# Reading a nanobody interface on ribonuclease VapC

The starting design was a 113-residue nanobody (VHH) modelled against ribonuclease VapC from a Betaproteobacteria bacterium.

Target sequence: MPGELVVDSGFLIGLFDETDPLHSRCRDFLRDYRGRFLTTEAVLTEALALLSHVQQSRCLDWLGDAAQAGLLIVDREPVDFRAVEKLARKYADQPMDFADASVVLLAHRSGIREILTADRRDFAVYRISGRTRFIDILAGDQ

Starting nanobody: EVQLVESGGGVVQPGGSLRLSCVASRIDIRLQIVAWYRQTPGNQRDWLAYIDYDDITTYADSVKGRFTVSRDNAKNTVYLQMNSLRPEDTALYYCRDLNTLYWGQGTLVTVSS

Co-folded model of the target and the binder:
Amino acid sequence: MPGELVVDSGFLIGLFDETDPLHSRCRDFLRDYRGRFLTTEAVLTEALALLSHVQQSRCLDWLGDAAQAGLLIVDREPVDFRAVEKLARKYADQPMDFADASVVLLAHRSGIREILTADRRDFAVYRISGRTRFIDILAGDQ
Amino acid sequence: EVQLVESGGGVVQPGGSLRLSCVASRIDIRLQIVAWYRQTPGNQRDWLAYIDYDDITTYADSVKGRFTVSRDNAKNTVYLQMNSLRPEDTALYYCRDLNTLYWGQGTLVTVSS
């Protein structure tokens, strides 16, 4: 199991929304994973916007501890808007939102291919660099 | 069901020592980052310490040098050793498992003469 994984908003939503189809998978993964998570502020913004007020409060409380303890690392690099625009053009037929683009750029800078995502179809298409693919950790291989 | 149970609280004189325990059930403590907190009435919980997967510990300035966190994997337990206790250390002490989103119920420490 890799020591660092990239996460998108779907993992955070799955973790904090008990009605989400991926809730049990996300909860069990967090429990059993011995490593760290990487994400972006764009991902956090999207996840929090899709949670209820109660869920947002629980998520923010956990994010505070997770960030302070080094369990979660939030990317601090300035947004490269030209790189985002280039990705959006490249994937016009599989539309990429800003949070998705931020994840692709984070994977490229960090060299981390492993992703926790609910958008399995989209991330199966996206490439980190050249022909380098994401590795979908929550994929139901069993 | 996953549970965290704190114990070891009690009444102690200033300058005394206590060891608190956080016992986990139905999870492997080796896979968890564990935090200790304390809370006084009317205040927010104060972070005290973390212990990570590799037993790397960090401490709040207010307890550094007096408090020590350790892990006993065979007993599935994290400890908080508290030395040189002061009246301001009187609080309800909690452990939290960052990998399960669970808190313990708390154990009361009272430091008074």
């Amino acid at each position: 199991m890799p020591g660092e994984l990239v996460v998108d908003s779907g993992f955070l939503i799955g973790l904090f929304d008990e009605t989400d189809p991926l809730h049990s998978r996300c909860r069990d993964f967090l429990r059993d994973y011995r490593g760290r998570f990487l994400t972006t502020e764009a991902v956090l913004t999207e996840a929090l916007a899709l949670l209820s007020h109660v869920q947002q409060s629980r998520c923010l409380d956990w994010l505070g501890d997770a960030a302070q303890a080094g369990l979660l690392i939030v990317d601090r690099e300035p947004v490269d808007f030209r790189a985002v625009e280039k990705l959006a053009r490249k994937y016009a037929d599989q539309p990429m939102d800003f949070a998705d683009a931020s994840v692709v750029l984070l994977a490229h800078r960090s060299g981390i291919r492993e992703i926790l995502t609910a958008d399995r179809r989209d991330f199966a298409v996206y490439r980190i660099s050249g022909r380098t693919r994401f590795i979908d950790i929550l994929a139901g291989d069993q | 069901e996953v549970q965290l149970v704190e114990s070891g609280g009690g009444v102690v004189q200033p300058g005394g020592s206590l060891r608190l325990s956080c016992v986990a059930s139905r999870i492997d403590i080796r896979l968890q980052i564990v935090a200790w907190y304390r809370q006084t009435p009317g205040n927010q919980r104060d972070w005290l310490a973390y212990i990570d997967y590799d037993d790397i510990t960090t401490y709040a300035d207010s307890v550094k040098g007096r408090f020590t966190v350790s892990r006993d994997n065979a007993k599935n337990t994290v400890y908080l050793q508290m030395n040189s206790l002061r009246p301001e250390d009187t609080a309800l002490y909690y452990c939290r498992d960052l990998n399960t989103l669970y808190w313990g119920q708390g154990t009361l420490v009272t430091v008074s003469s």

All structures and binding outcomes here are computational predictions, and none was measured in an experiment. Residues are numbered sequentially along each chain, without an antibody numbering scheme.

The nanobody's CDR3 reached target helices bearing Phe16, Leu30, Trp62 and Asp65. Its CDR1 and CDR2 met the target's Arg31 to Gly35 stretch, while its framework residues Tyr37 and Trp47 touched the target's Asp65 and Gln68, respectively.

Each round tested a substitution in the reference, meaning the top-ranked design up to that point.

## Round 1: Asn99Ser

In CDR3, the side chain of Asn99 hydrogen-bonded to the backbone of target Leu30 and Tyr33, and its main chain bonded to that of target Arg31. With serine, the design ranked far lower. No reliable binding arrangement emerged, perhaps because serine is too short to replace the amide's bonds.

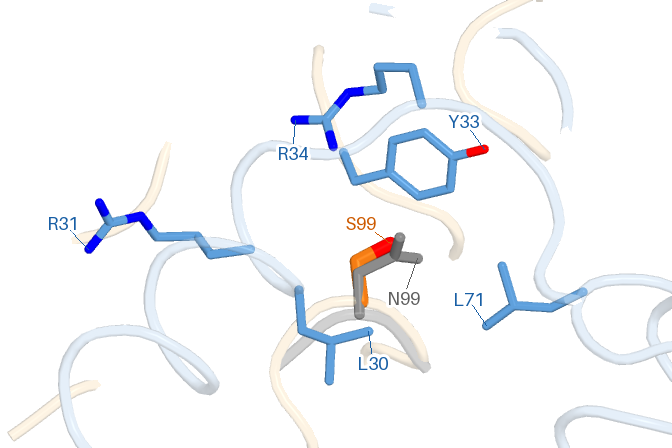
Asn99Ser near Leu30, Arg31 and Tyr33, with the old side chain gray, the new one orange and target residues blue. Dashes in these pictures mark polar contacts in a single prediction; the discussion ignores those that don't recur across predictions.

## Round 2: Leu101Val

Leu101, also in CDR3, rested against the target's hydrophobic Leu15, Phe16, Leu30 and Trp62. Valine sent computed binding sharply down. It reached Leu15 and Phe16 but not Leu30 or Trp62, suggesting that a smaller side chain underfills this patch.

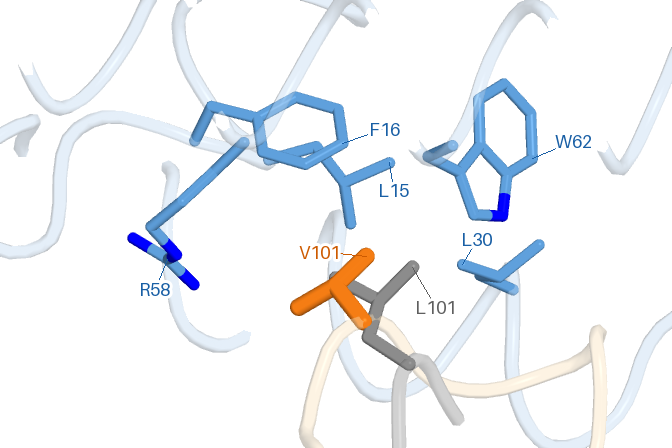
Leu101Val beside target Leu15, Phe16, Leu30 and Trp62.

## Round 3: Asn99Leu

Leucine, similar in size but nonpolar, replaced the Asn99 amide that bonded to the target backbone at Leu30 and Tyr33. The design ranked far below the reference. Leu99 kept the main-chain bond to target Arg31 and touched target Leu71, but hydrophobic contact apparently could not replace the side-chain hydrogen bonds.

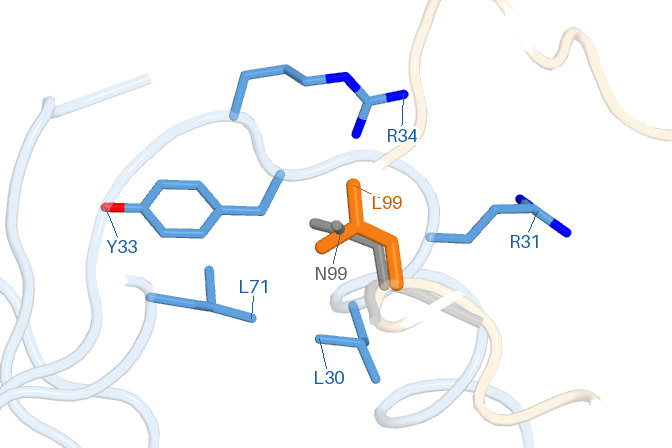
Asn99Leu among target Leu30, Arg31, Tyr33 and Leu71.

## Round 4: Leu98Tyr

Leu98 of CDR3 lay against target Asp65 and hydrogen-bonded through its backbone to target Trp62. Computed binding fell steeply with tyrosine. The complex could not be modelled with confidence, so crowding by the larger ring is only a possible explanation.

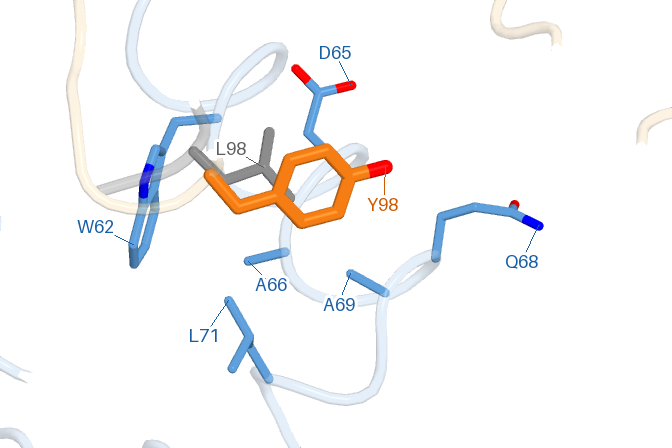
Leu98Tyr near target Trp62, Asp65 and Leu71.

## Round 5: Asp52Gly

Asp52 in CDR2 only grazed target Arg36. The glycine variant ranked lower. Gly52 made no lasting contact, and neighbouring Tyr53 lost hydrogen bonds to target Tyr33 and Arg34. Glycine may have loosened the loop, besides removing a negative charge near an arginine.

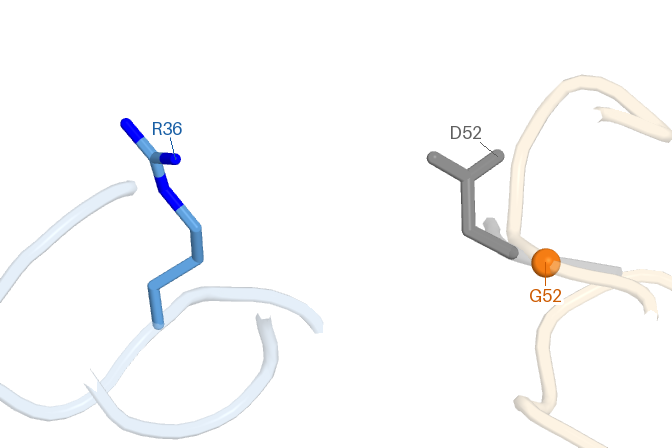
Asp52Gly beside target Arg36.

## Round 6: Arg96Tyr

Arg96 in CDR3 formed salt bridges with target Asp61 and Asp65. With tyrosine, computed binding went up, and this design became the reference.

Tyr96 merely brushed target Trp62 and Asp65. Elsewhere, the binder's Tyr50 lost its hydrogen bond to target Gln68, and its Leu101 lost touch with target Leu30. These contacts do not explain the gain, though salt bridges can be worth less than they appear, since charged groups must shed water to pair.

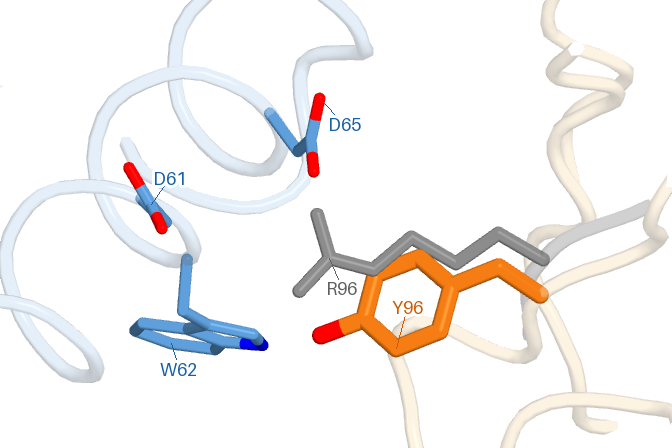
Arg96Tyr near target Asp61, Trp62 and Asp65.

## Round 7: Asp54Asn

Asp54 in CDR2 formed a salt bridge with target Arg34. Its neutral counterpart ranked lower than the reference, which now carried Tyr96. Asn54 had no stable partner on the target, and adjacent Tyr53 lost its backbone bond to Arg34. Because the two side chains are so alike in shape, the charge probably mattered.

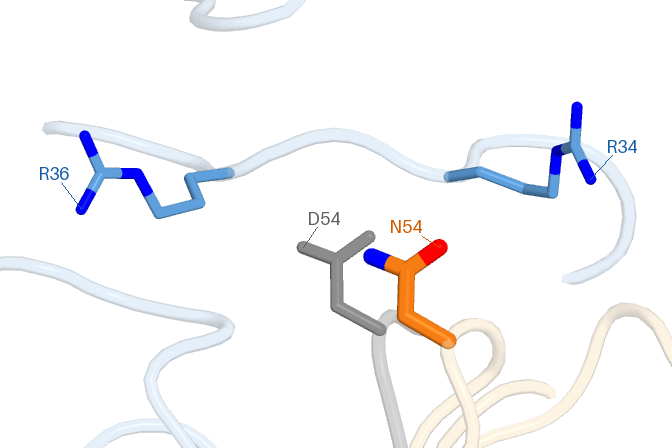
Asp54Asn beside target Arg34 and Arg36.

## Round 8: Tyr50His

In the reference, Tyr50 of CDR2 hydrogen-bonded to target Asp65 and lay across Asp65, Gln68 and Ala69. Histidine brought a large drop in computed binding. It still touched Gln68 and Ala69 but lost Asp65 entirely, probably because the smaller ring lacks the reach of tyrosine's hydroxyl.

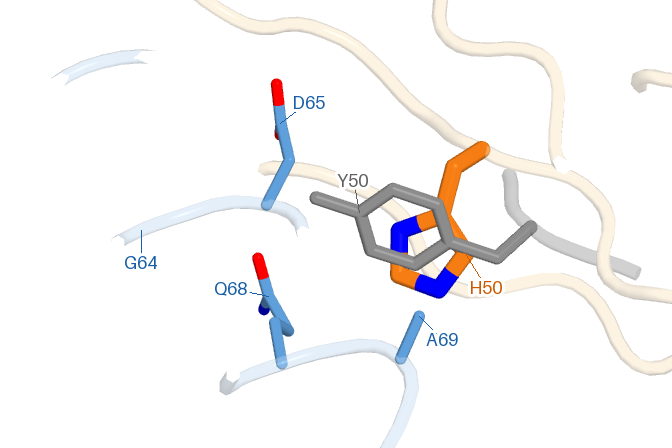
Tyr50His against target Asp65, Gln68 and Ala69.

## Round 9: Thr58Lys

Thr58 in CDR2 had no persistent contact with the target. Lysine there ranked far lower. It reached target Gln68, but the binder's Tyr50 lost both its hydrogen bond and its packing with target Asp65. The long side chain may have gained a contact by disturbing a more valuable one.

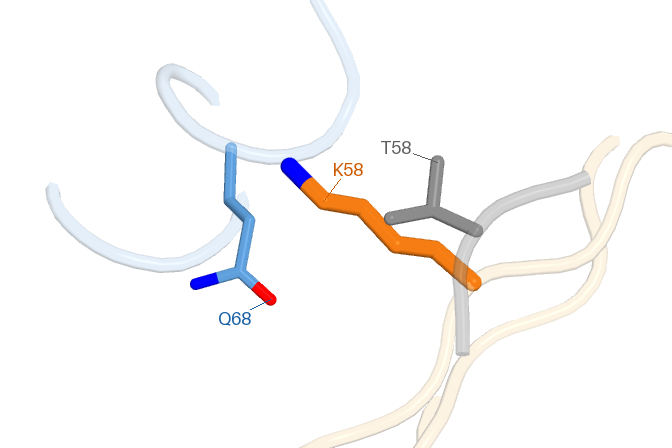
Thr58Lys beside target Gln68.

## Round 10: Ile33Ser

The binder's Ile33, in CDR1, leaned on target Leu71. Computed binding went down steeply with serine. Ser33 hardly reached Leu71, and the binder's Gln32 and Tyr53 each lost a hydrogen bond to the target backbone. A small polar group seems a poor replacement for this hydrophobic support.

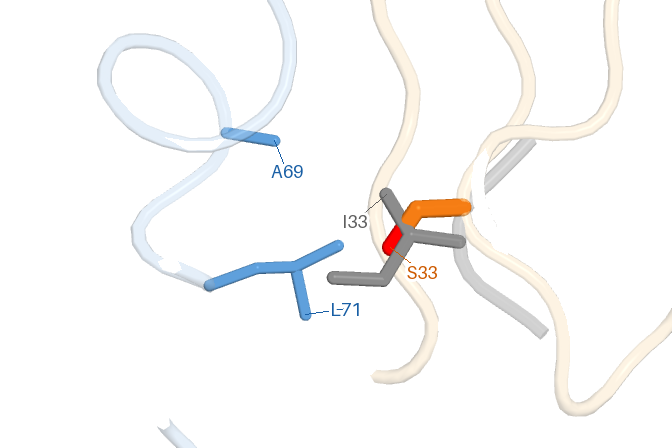
Ile33Ser near target Ala69 and Leu71.

## Round 11: Asn99Thr

In this reference, Asn99 touched target Leu30 and hydrogen-bonded to its backbone, while pairing main chains with target Arg31. The threonine design ranked much lower. Only the main-chain bond survived at this position. As with serine, a short hydroxyl side chain apparently could not stand in for the amide.

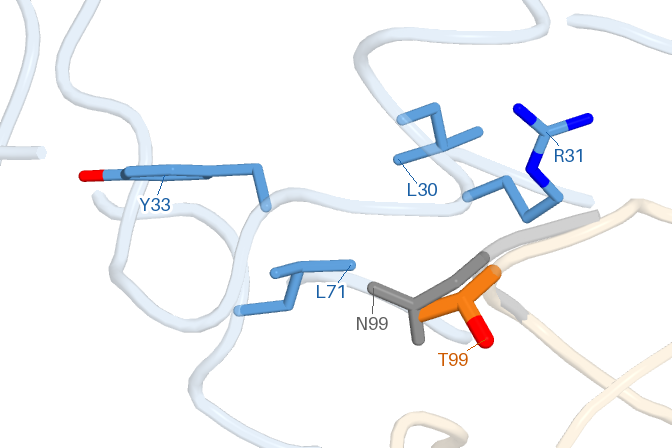
Asn99Thr near target Leu30, Arg31 and Tyr33.

## Round 12: Leu101Phe

Leu101 now contacted target Phe16, Arg27 and Trp62. Phenylalanine ranked higher and joined Tyr96 in the new reference. Its ring met Phe16, Leu30 and Trp62, exchanging the arginine contact for a hydrophobic one. Taken with the valine result, this suggests that the patch rewards a larger nonpolar side chain.

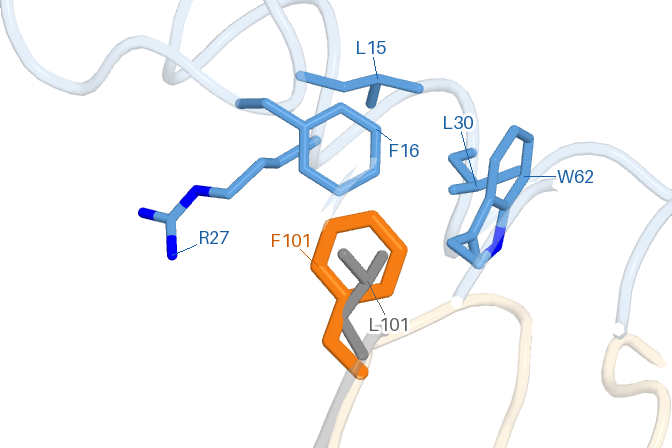
Leu101Phe among target Phe16, Arg27, Leu30 and Trp62.

## Round 13: Ile33Ala

Alanine shortened the binder's Ile33, which rested on target Leu71, without making it polar. Computed binding dropped far below the reference. Ala33 only skimmed Leu71, much as serine had, so lost bulk is the likeliest cause common to both results.

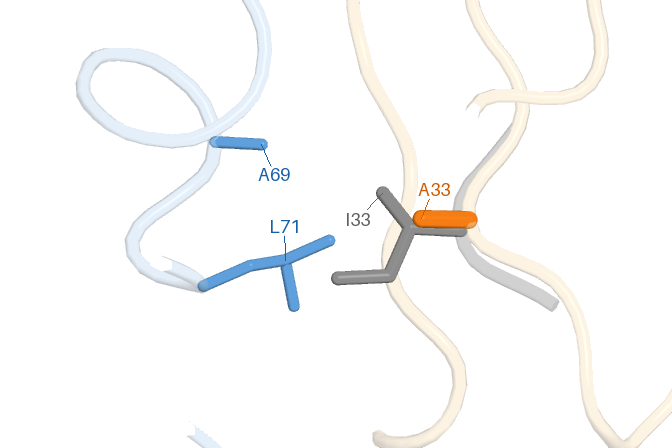
Ile33Ala near target Ala69 and Leu71.

## Round 14: Tyr50Val

Valine replaced the Tyr50 ring that covered target Asp65, Gln68 and Ala69 and hydrogen-bonded to Asp65. This design ranked far lower. Val50 retained only Ala69. Like histidine, it missed Asp65, which points to the value of tyrosine's length and hydroxyl.

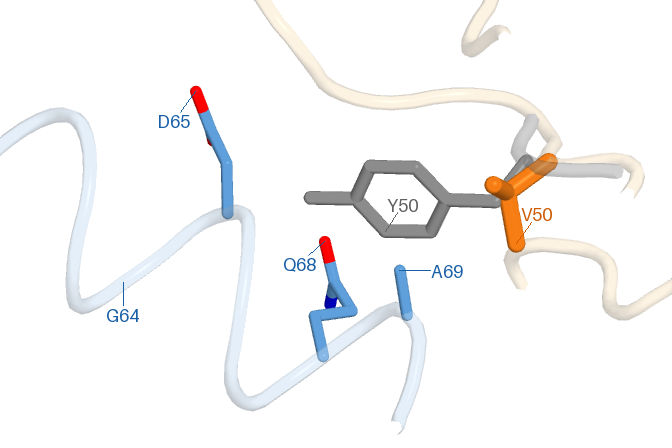
Tyr50Val against target Asp65, Gln68 and Ala69.

## Round 15: Asn99Leu

Leucine was tested again, now alongside Tyr96 and Phe101, in place of the Asn99 that bonded to the backbone of target Leu30 and Arg31. Computed binding went down by a wide margin. Leu99 touched Leu30 but made neither hydrogen bond, and the binder's Ile27 and Leu31 lost packing contacts. Across all its replacements, this position appeared to need asparagine's combination of reach and polarity.

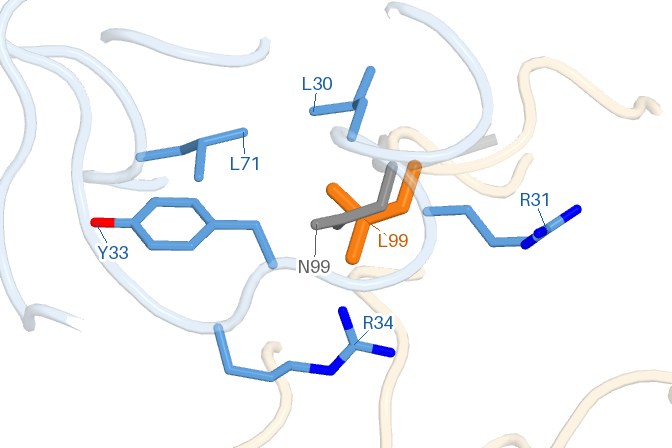
Asn99Leu beside target Leu30, Arg31 and Tyr33.

## The final design

The best design carried Arg96Tyr and Leu101Phe. It ranked far higher than the start, and its interface was predicted with confidence.

Final nanobody: EVQLVESGGGVVQPGGSLRLSCVASRIDIRLQIVAWYRQTPGNQRDWLAYIDYDDITTYADSVKGRFTVSRDNAKNTVYLQMNSLRPEDTALYYCYDLNTFYWGQGTLVTVSS

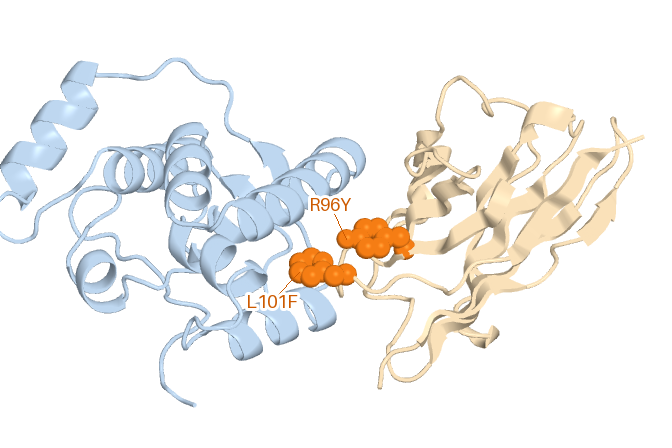
The whole final complex, with the target pale blue, the binder pale orange and the side chains that differ from the start as orange spheres.

## What the predictions favor against this target

In CDR3, the predictions favor a large hydrophobic side chain at 101, with phenylalanine against target Phe16, Leu30 and Trp62. They favor asparagine at 99 for bonding to the target backbone, leucine over tyrosine at 98, and tyrosine over arginine at 96, although the contacts leave that last preference unexplained.

In CDR1, position 33 appears to need isoleucine's bulk against target Leu71. In CDR2, the models prefer tyrosine at 50, reaching target Asp65, and aspartates at 52 and 54, which in the final model paired with target Arg36 and Arg34, respectively.

The changes to avoid, by these predictions, are shrinking the side chains at 33, 50 or 101, swapping the amide at 99 for a hydroxyl or hydrocarbon, removing the charges at 52 or 54, and placing lysine at 58.